Student: The target is an allophanate hydrolase C-terminal domain-containing protein from Actinomycetota, possibly just one domain of it: MTRIFFNGQAMVGGPFHASVADALIGPVTTAPGYRFFSIRDVCPGLLPDPSVSTAIEGELYDITLDHLRDVILPGEPAELELGVIKLADGTACLSMLLARGELDRGVHQEITTYGGWRPYLATLGRTA

The starting design is a 63-residue minibinder: MKYTEQEKELALEAVKLKGPEAEKLFQKYLKEKDKKKKEKIRKKLRKKFGSSMDQYIEVFENN

How does it sit?

Tutor: Nothing here is measured in a lab: the structures and the verdict on every mutation are computed predictions. The binder docks through helices 1 and 4. On helix 1, Leu10 rests on the target's strand residues Val84, Ala92, Cys93 and Leu94, while Ala14 meets the target's Leu82 and Leu17 reaches its helical Leu68, Arg69 and Leu73. The binder's Gln6, Glu7 and Glu13 make polar contacts with the target's Ala92, Lys86 and Thr2, respectively. On helix 4, Ser51, Ser52, Gln55 and Tyr56 hydrogen-bond along the target's strand from Glu81 to Val84, and Ser51 also reaches the target's loop at Arg100.

Student: In the first round, would S52H be predicted to mature affinity?

Tutor: No, it is predicted to erode affinity. Like serine, His52 on helix 4 lies against the target's Glu81 and bonds to it through the binder's backbone. It adds contact with the target's Leu97 and Arg100 and a hydrogen bond to the Leu98 backbone. These gains don't explain the decline, and Ser52 stays.

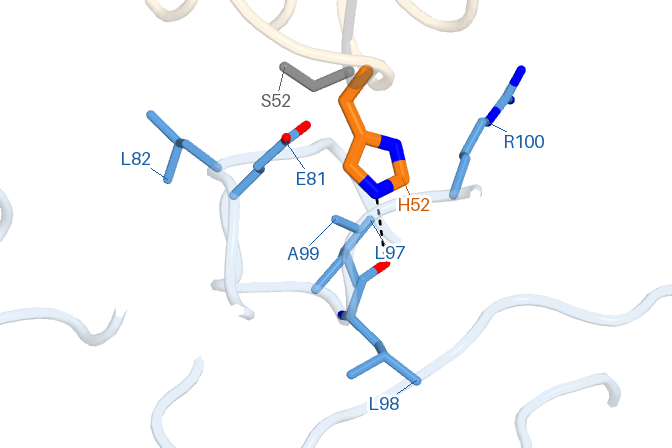
S52H near the target's Glu81, Leu97 and Arg100, with the old side chain gray, the new one orange and target residues blue. In every panel, a dashed line is a polar contact in that particular model; the text counts only contacts that most of the models share.

Student: True or false: L10M with Y56W is expected to outperform the current lead, still our starting design.

Tutor: False, it is expected to underperform badly. Met10 touches the same four target residues as leucine. Trp56 leans on the target's Leu82 but lacks tyrosine's hydrogen bond to its backbone, and the binder's Glu7 loses its salt bridge with the target's Lys86. Either mutation could be responsible.

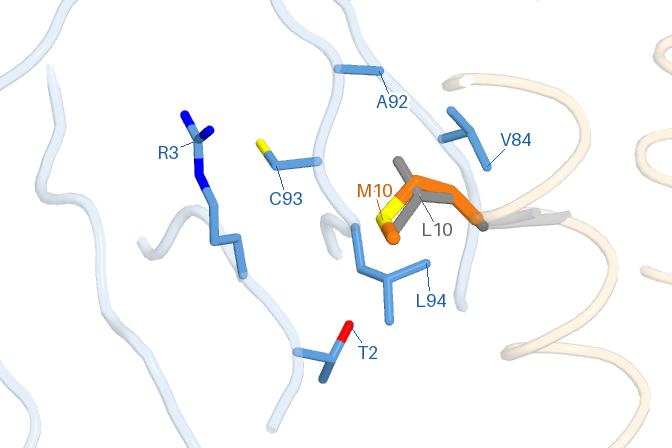
L10M beside the target's Val84, Ala92, Cys93 and Leu94.

Student: Is A14E predicted to bind less or more avidly than the current lead?

Tutor: Far less avidly, with no reliable docking predicted. Ala14 sits against the target's Leu82, so glutamate probably forces a larger, charged group into a tight, greasy spot.

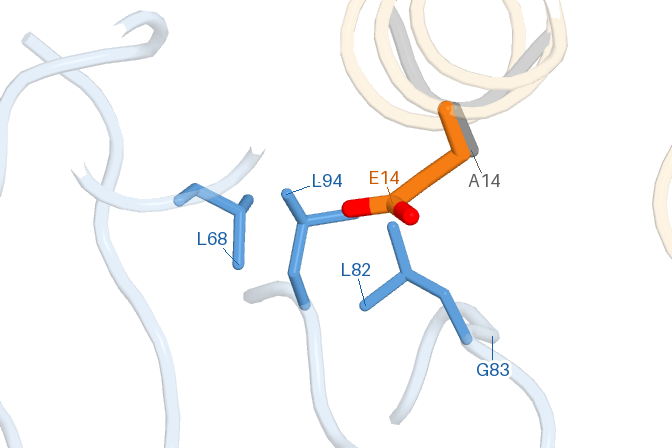
A14E laid onto the earlier design's pose, near the target's Leu68, Leu82 and Leu94.

Student: Would E13L count as affinity-maturing in the predictions?

Tutor: Yes, predicted affinity improves. Glu13 on helix 1 hydrogen-bonds to the target's Thr2; leucine instead nestles against both Thr2 and Leu65. Elsewhere, the binder's Tyr56 gains contact with the target's Leu82, while Ser51 loses two hydrogen bonds. Covering nonpolar surface seems worth more here than the polar link. This variant becomes the current lead.

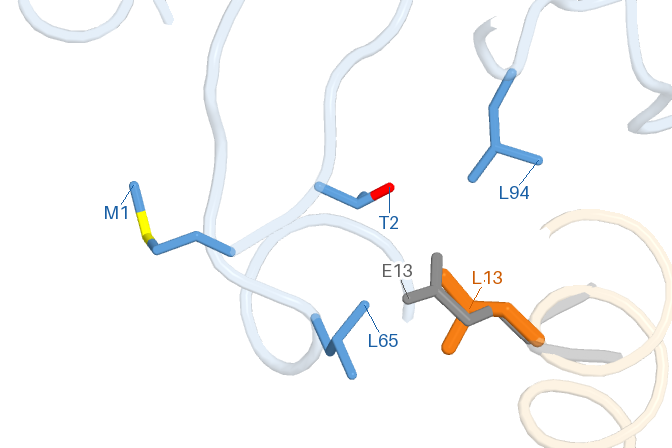
E13L beside the target's Thr2, Leu65 and Leu94.

Student: True or false: L10I should beat the current lead in modelled binding.

Tutor: False, it falls far behind. Ile10 keeps the same target neighbors, though the binder's Tyr56 no longer rests against the target's Leu82. Isoleucine branches closer to the backbone and suits helices less well, so the patch may need leucine's particular shape as well as its greasiness.

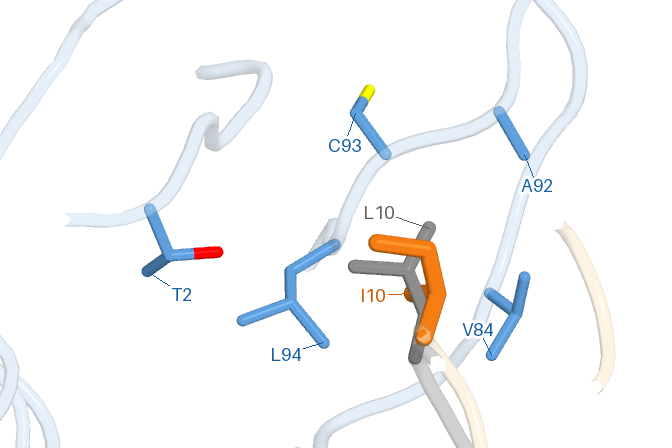
L10I against the target's Val84, Ala92, Cys93 and Leu94.

Student: Does S51D bind less or more avidly in the predictions?

Tutor: Less avidly. Ser51 hydrogen-bonds to the target's Glu81 and lies against its Arg100. Aspartate gives up both and only grazes Glu81. It cannot donate a hydrogen bond as a hydroxyl does, and its negative charge probably repels the glutamate.

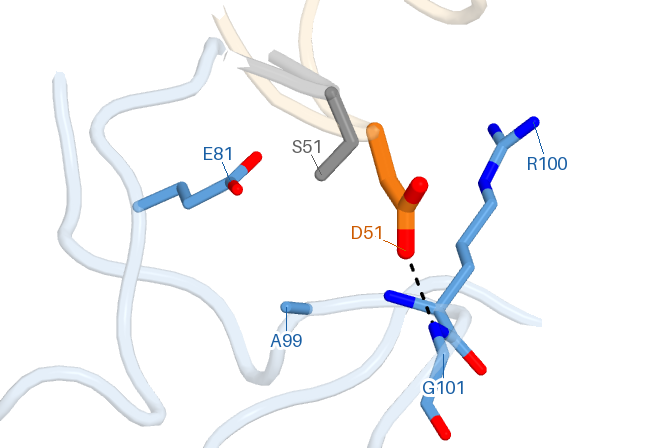
S51D near the target's Glu81 and Arg100.

Student: Would L10S, L17Q, Y56H and E58Y together be expected to mature affinity?

Tutor: No, expected affinity drops steeply, and the complex has no dependable arrangement. In the current lead, both leucines cover target surface, Tyr56 bonds to the target's Leu82, and Glu58 pairs with its Arg100. Making the leucines polar plausibly hurts, but the mutations can't be separated.

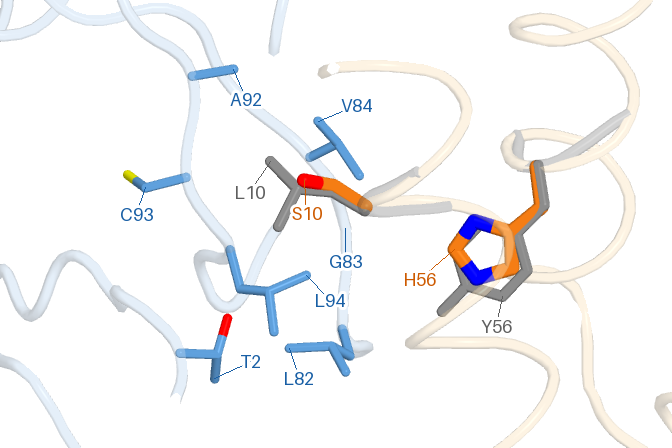
L10S and Y56H laid onto the earlier design's pose, near the target's Leu82, Val84 and Leu94.

Student: True or false: V59I with F60M would outperform the current lead in predicted binding.

Tutor: True, and both are carried forward. On helix 4, Val59 has no lasting target contact, whereas the longer isoleucine reaches the target's Val84. Neither residue at position 60 holds the target. The binder's Ser51 regains its lost hydrogen bonds and Leu17 touches the target's Leu73, though Tyr56 loses some contact. The added nonpolar packing is an attractive explanation, but neither mutation is tested alone.

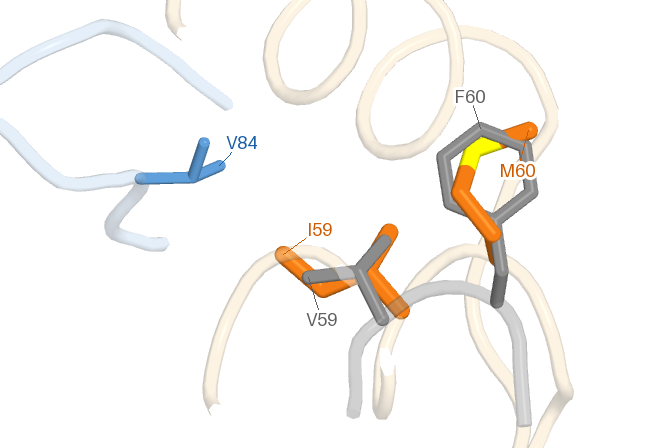
V59I and F60M with the target's Val84.

Student: Is L13F with R46S modelled to bind less or more avidly?

Tutor: Less avidly. Phe13 keeps the target's Thr2 and Leu65 and adds Leu94, but the binder's Leu17 loses the target's Leu73. On helix 3, Ser46 gives up arginine's faint contact with the target's Arg100. The ring may be too bulky, though R46S could also contribute.

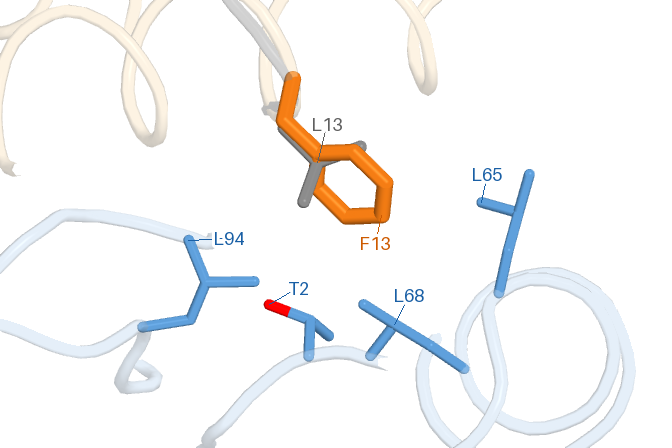
L13F among the target's Thr2, Leu65, Leu68 and Leu94.

Student: Would L10A, K18R, S51Q and M60F make an affinity-maturing set, as computed?

Tutor: No, computed affinity erodes sharply. Ala10 retains only Val84 from leucine's target patch. Gln51 keeps the backbone bond to the target's Glu81 but trades serine's other contacts for a bond to the Gly101 backbone. Arg18 just brushes the target's Leu82, and Phe60 stays off the interface. The uncovered patch is a likely cost, though it isn't isolated.

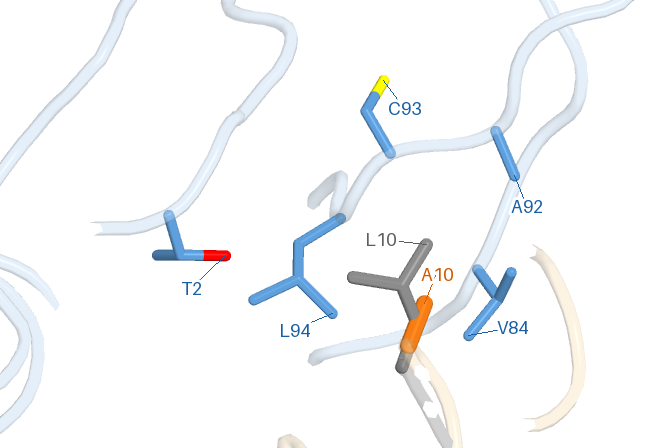
L10A facing the target's Val84, Ala92, Cys93 and Leu94.

Student: True or false: Q6W, G50K, S52M and Q55N together are predicted to beat the current lead.

Tutor: False, they are predicted to trail it. Trp6 shifts to the target's Thr91 and Asn55 to its Arg100, abandoning hydrogen bonds to the backbone of Ala92 and Val84. Lys50, in a binder loop, settles against the target's Glu81, and Met52 adds its Gly83 and Leu97. The extra packing perhaps fails to repay the lost bonds.

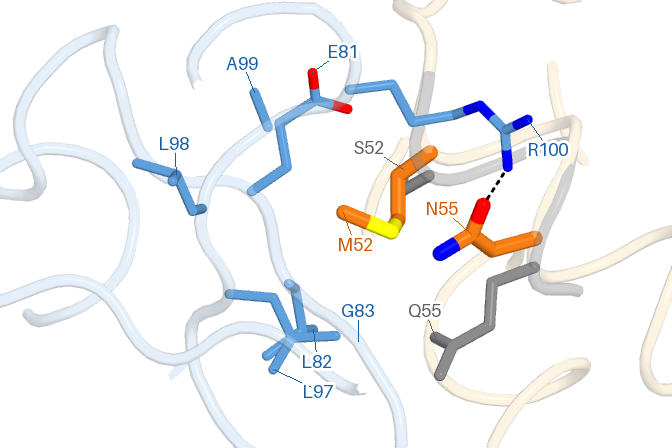
S52M and Q55N near the target's Glu81, Gly83, Leu97 and Arg100.

Student: Should T4S bind less or more avidly, going by the prediction?

Tutor: About equally avidly. Position 4 lies in a binder loop where neither residue has a lasting hold on the target, so losing a methyl group plausibly matters little. Thr4 stays.

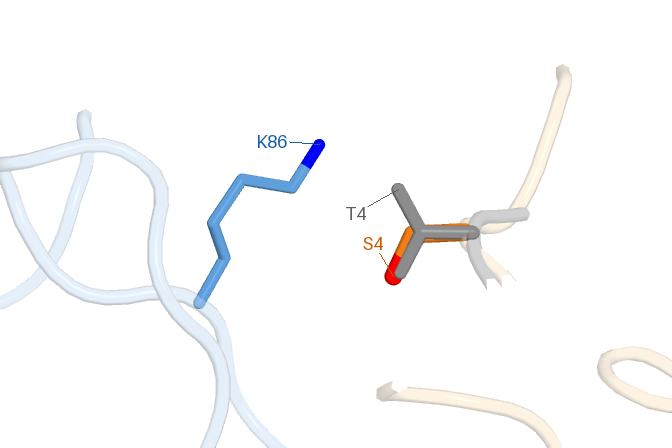
T4S with the target's Lys86.

Student: Would K18A, Q27N, E32T and N62D be predicted to mature affinity?

Tutor: Yes, predicted affinity rises, and all four enter the current lead. They lie in helix 1, helix 2 and loops, without steady target contact before or after. The binder's Glu7 gains packing with the target's Lys86, while Leu17 loses the target's Leu73. The contacts don't really explain the gain, and no single mutation can claim it.

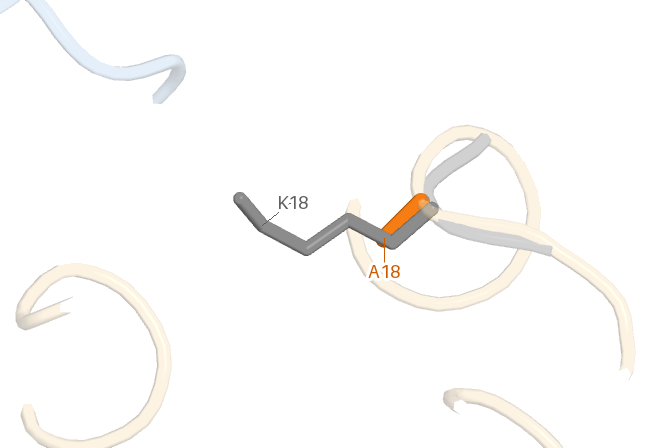
K18A, with no target residue close enough to be drawn.

Student: True or false: A11Y with Y56F is expected to outdo the current lead.

Tutor: False, it is expected to do far worse. Tyr11 presses on the target's Val84, which alanine only skims. The binder's Glu7 loses its packing there and on the target's Lys86 and Ala92, although Leu17 gains contacts. Phe56 lacks the hydroxyl that bonds to the target's Leu82 backbone. Crowding, the missing bond or both could be at fault.

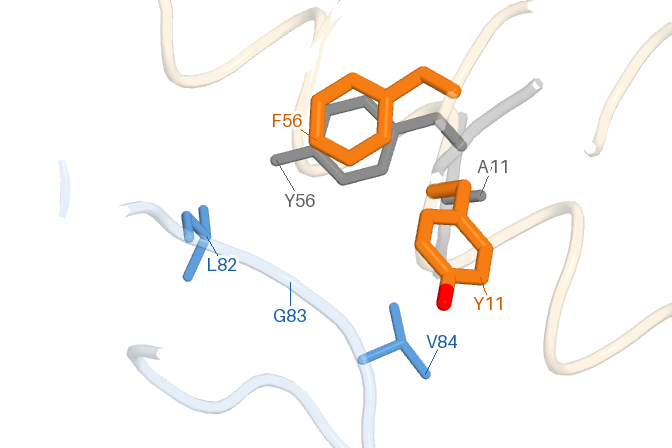
A11Y and Y56F beside the target's Leu82, Gly83 and Val84.

Student: With L10I, S51Y, Q55V and Y56Q, is predicted binding less or more avid?

Tutor: Far less avid. Ile10 keeps its neighbors but has already fared badly alone. Tyr51 and Val55 forfeit their hydrogen bonds to the target's Glu81, Arg100 and Val84. Gln56 still bonds to the target's Leu82 backbone, without tyrosine's packing, and the binder's Glu7 loses its salt bridge. Several losses probably add up.

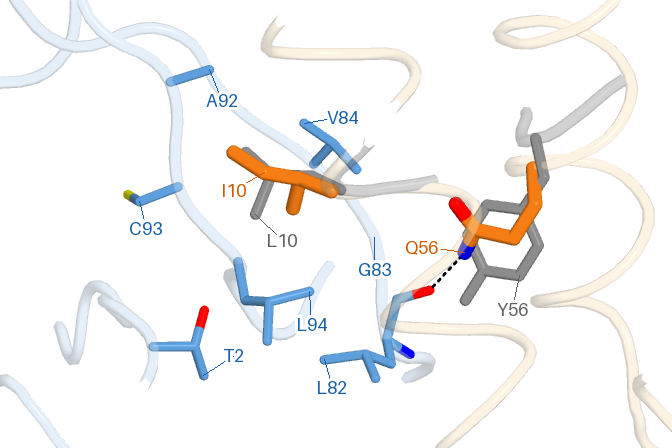
L10I and Y56Q near the target's Leu82, Val84, Ala92 and Leu94.

Student: Would Q6T, E7R, S51D and Q55F be expected to mature affinity?

Tutor: No, they are expected to erode it severely. Thr6 lets go of the target's Ala92, Arg7 cannot form the salt bridge with its similarly charged Lys86, and Asp51 again loses serine's bonds. Phe55 spreads over the target's Gly83, Val84, Leu97 and Arg100 but drops glutamine's hydrogen bond. Broader contact apparently cannot replace so many polar links.

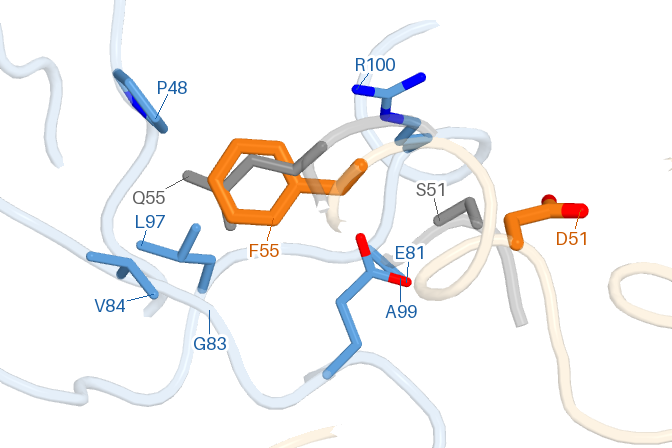
Q55F and S51D near the target's Glu81, Val84, Leu97 and Arg100.

Student: True or false: M1V, G50Y, S51F and I59D would surpass the current lead in modelled binding.

Tutor: False, they fall far short, and the binder finds no convincing placement. Phe51 removes the hydroxyl used near the target's Glu81, Tyr50 adds bulk next door, and Asp59 puts charge where isoleucine meets the target's Val84. Any of these could hurt; Met1 has no steady contact to lose.

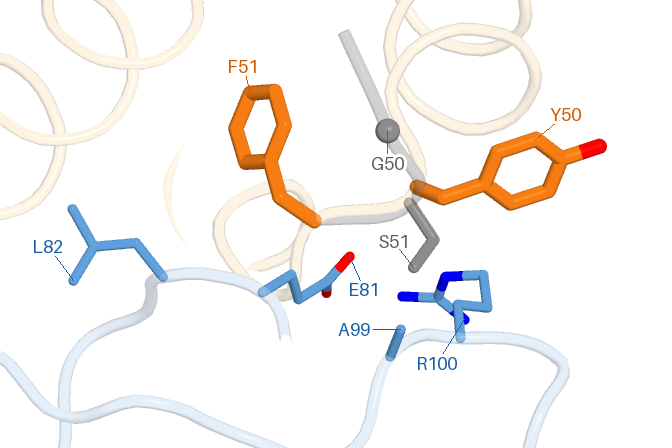
S51F and G50Y laid onto the earlier design's pose, near the target's Glu81 and Arg100.

Student: Is A14V with S52A predicted to bind less or more avidly?

Tutor: Less avidly. Val14 still meets the target's Leu82, and Ala52 keeps the backbone bond to its Glu81 while packing against it. However, the binder's Leu13 slips off the target's Thr2. Valine's bulk may nudge helix 1, but S52A could share the blame.

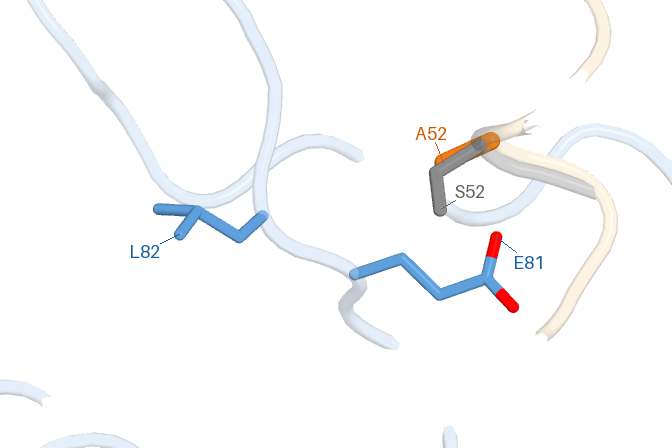
S52A beside the target's Glu81 and Leu82.

Student: Would L10K, L13F, A14V and E58K mature affinity in the predictions?

Tutor: No, predicted affinity falls a long way, with no trustworthy bound structure. Lys10 brings charge to leucine's nonpolar patch, positions 13 and 14 grow bulkier, and Lys58 replaces the salt-bridge partner of the target's Arg100 with a like charge. Their separate effects are unknown.

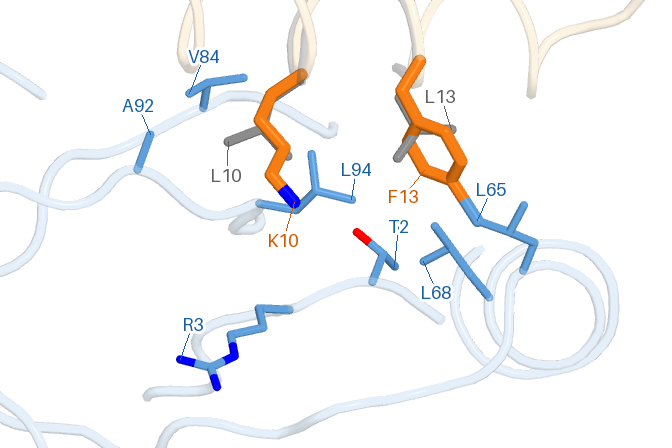
L10K and L13F laid onto the earlier design's pose, near the target's Thr2, Leu65, Val84 and Leu94.

Student: Which design comes out best overall?

Tutor: The one carrying E13L, K18A, Q27N, E32T, V59I, F60M and N62D. It is predicted to bind far better than the start, with a confidently modelled interface: MKYTEQEKELALLAVKLAGPEAEKLFNKYLKTKDKKKKEKIRKKLRKKFGSSMDQYIEIMEDN

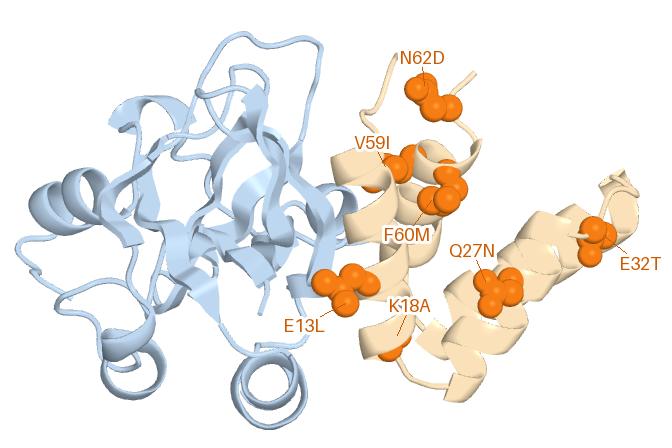
The whole final complex, target pale blue and binder pale orange, with side chains that differ from the start as orange spheres.

Student: What does this target want from a binder?

Tutor: On helix 1, the predictions favor closely fitted nonpolar side chains: Leu10 on the target's patch around Val84 and Leu94, Leu13 against its Thr2 and Leu65, and a small Ala14 against its Leu82. On helix 4, they favor Ser51 and Ser52 beside the target's Glu81. Single mutations support these choices.

Evidence from combined mutations is less certain. It favors keeping the binder's Gln6, Gln55 and Tyr56 for hydrogen bonds to the target's backbone, Leu17 and Ile59 for nonpolar packing, and Glu7 and Glu58 opposite the target's Lys86 and Arg100.

The predictions argue against charge on the nonpolar patches, an acid facing the target's Glu81, reshaping the binder's Leu10, and adding bulk merely to touch more of the target.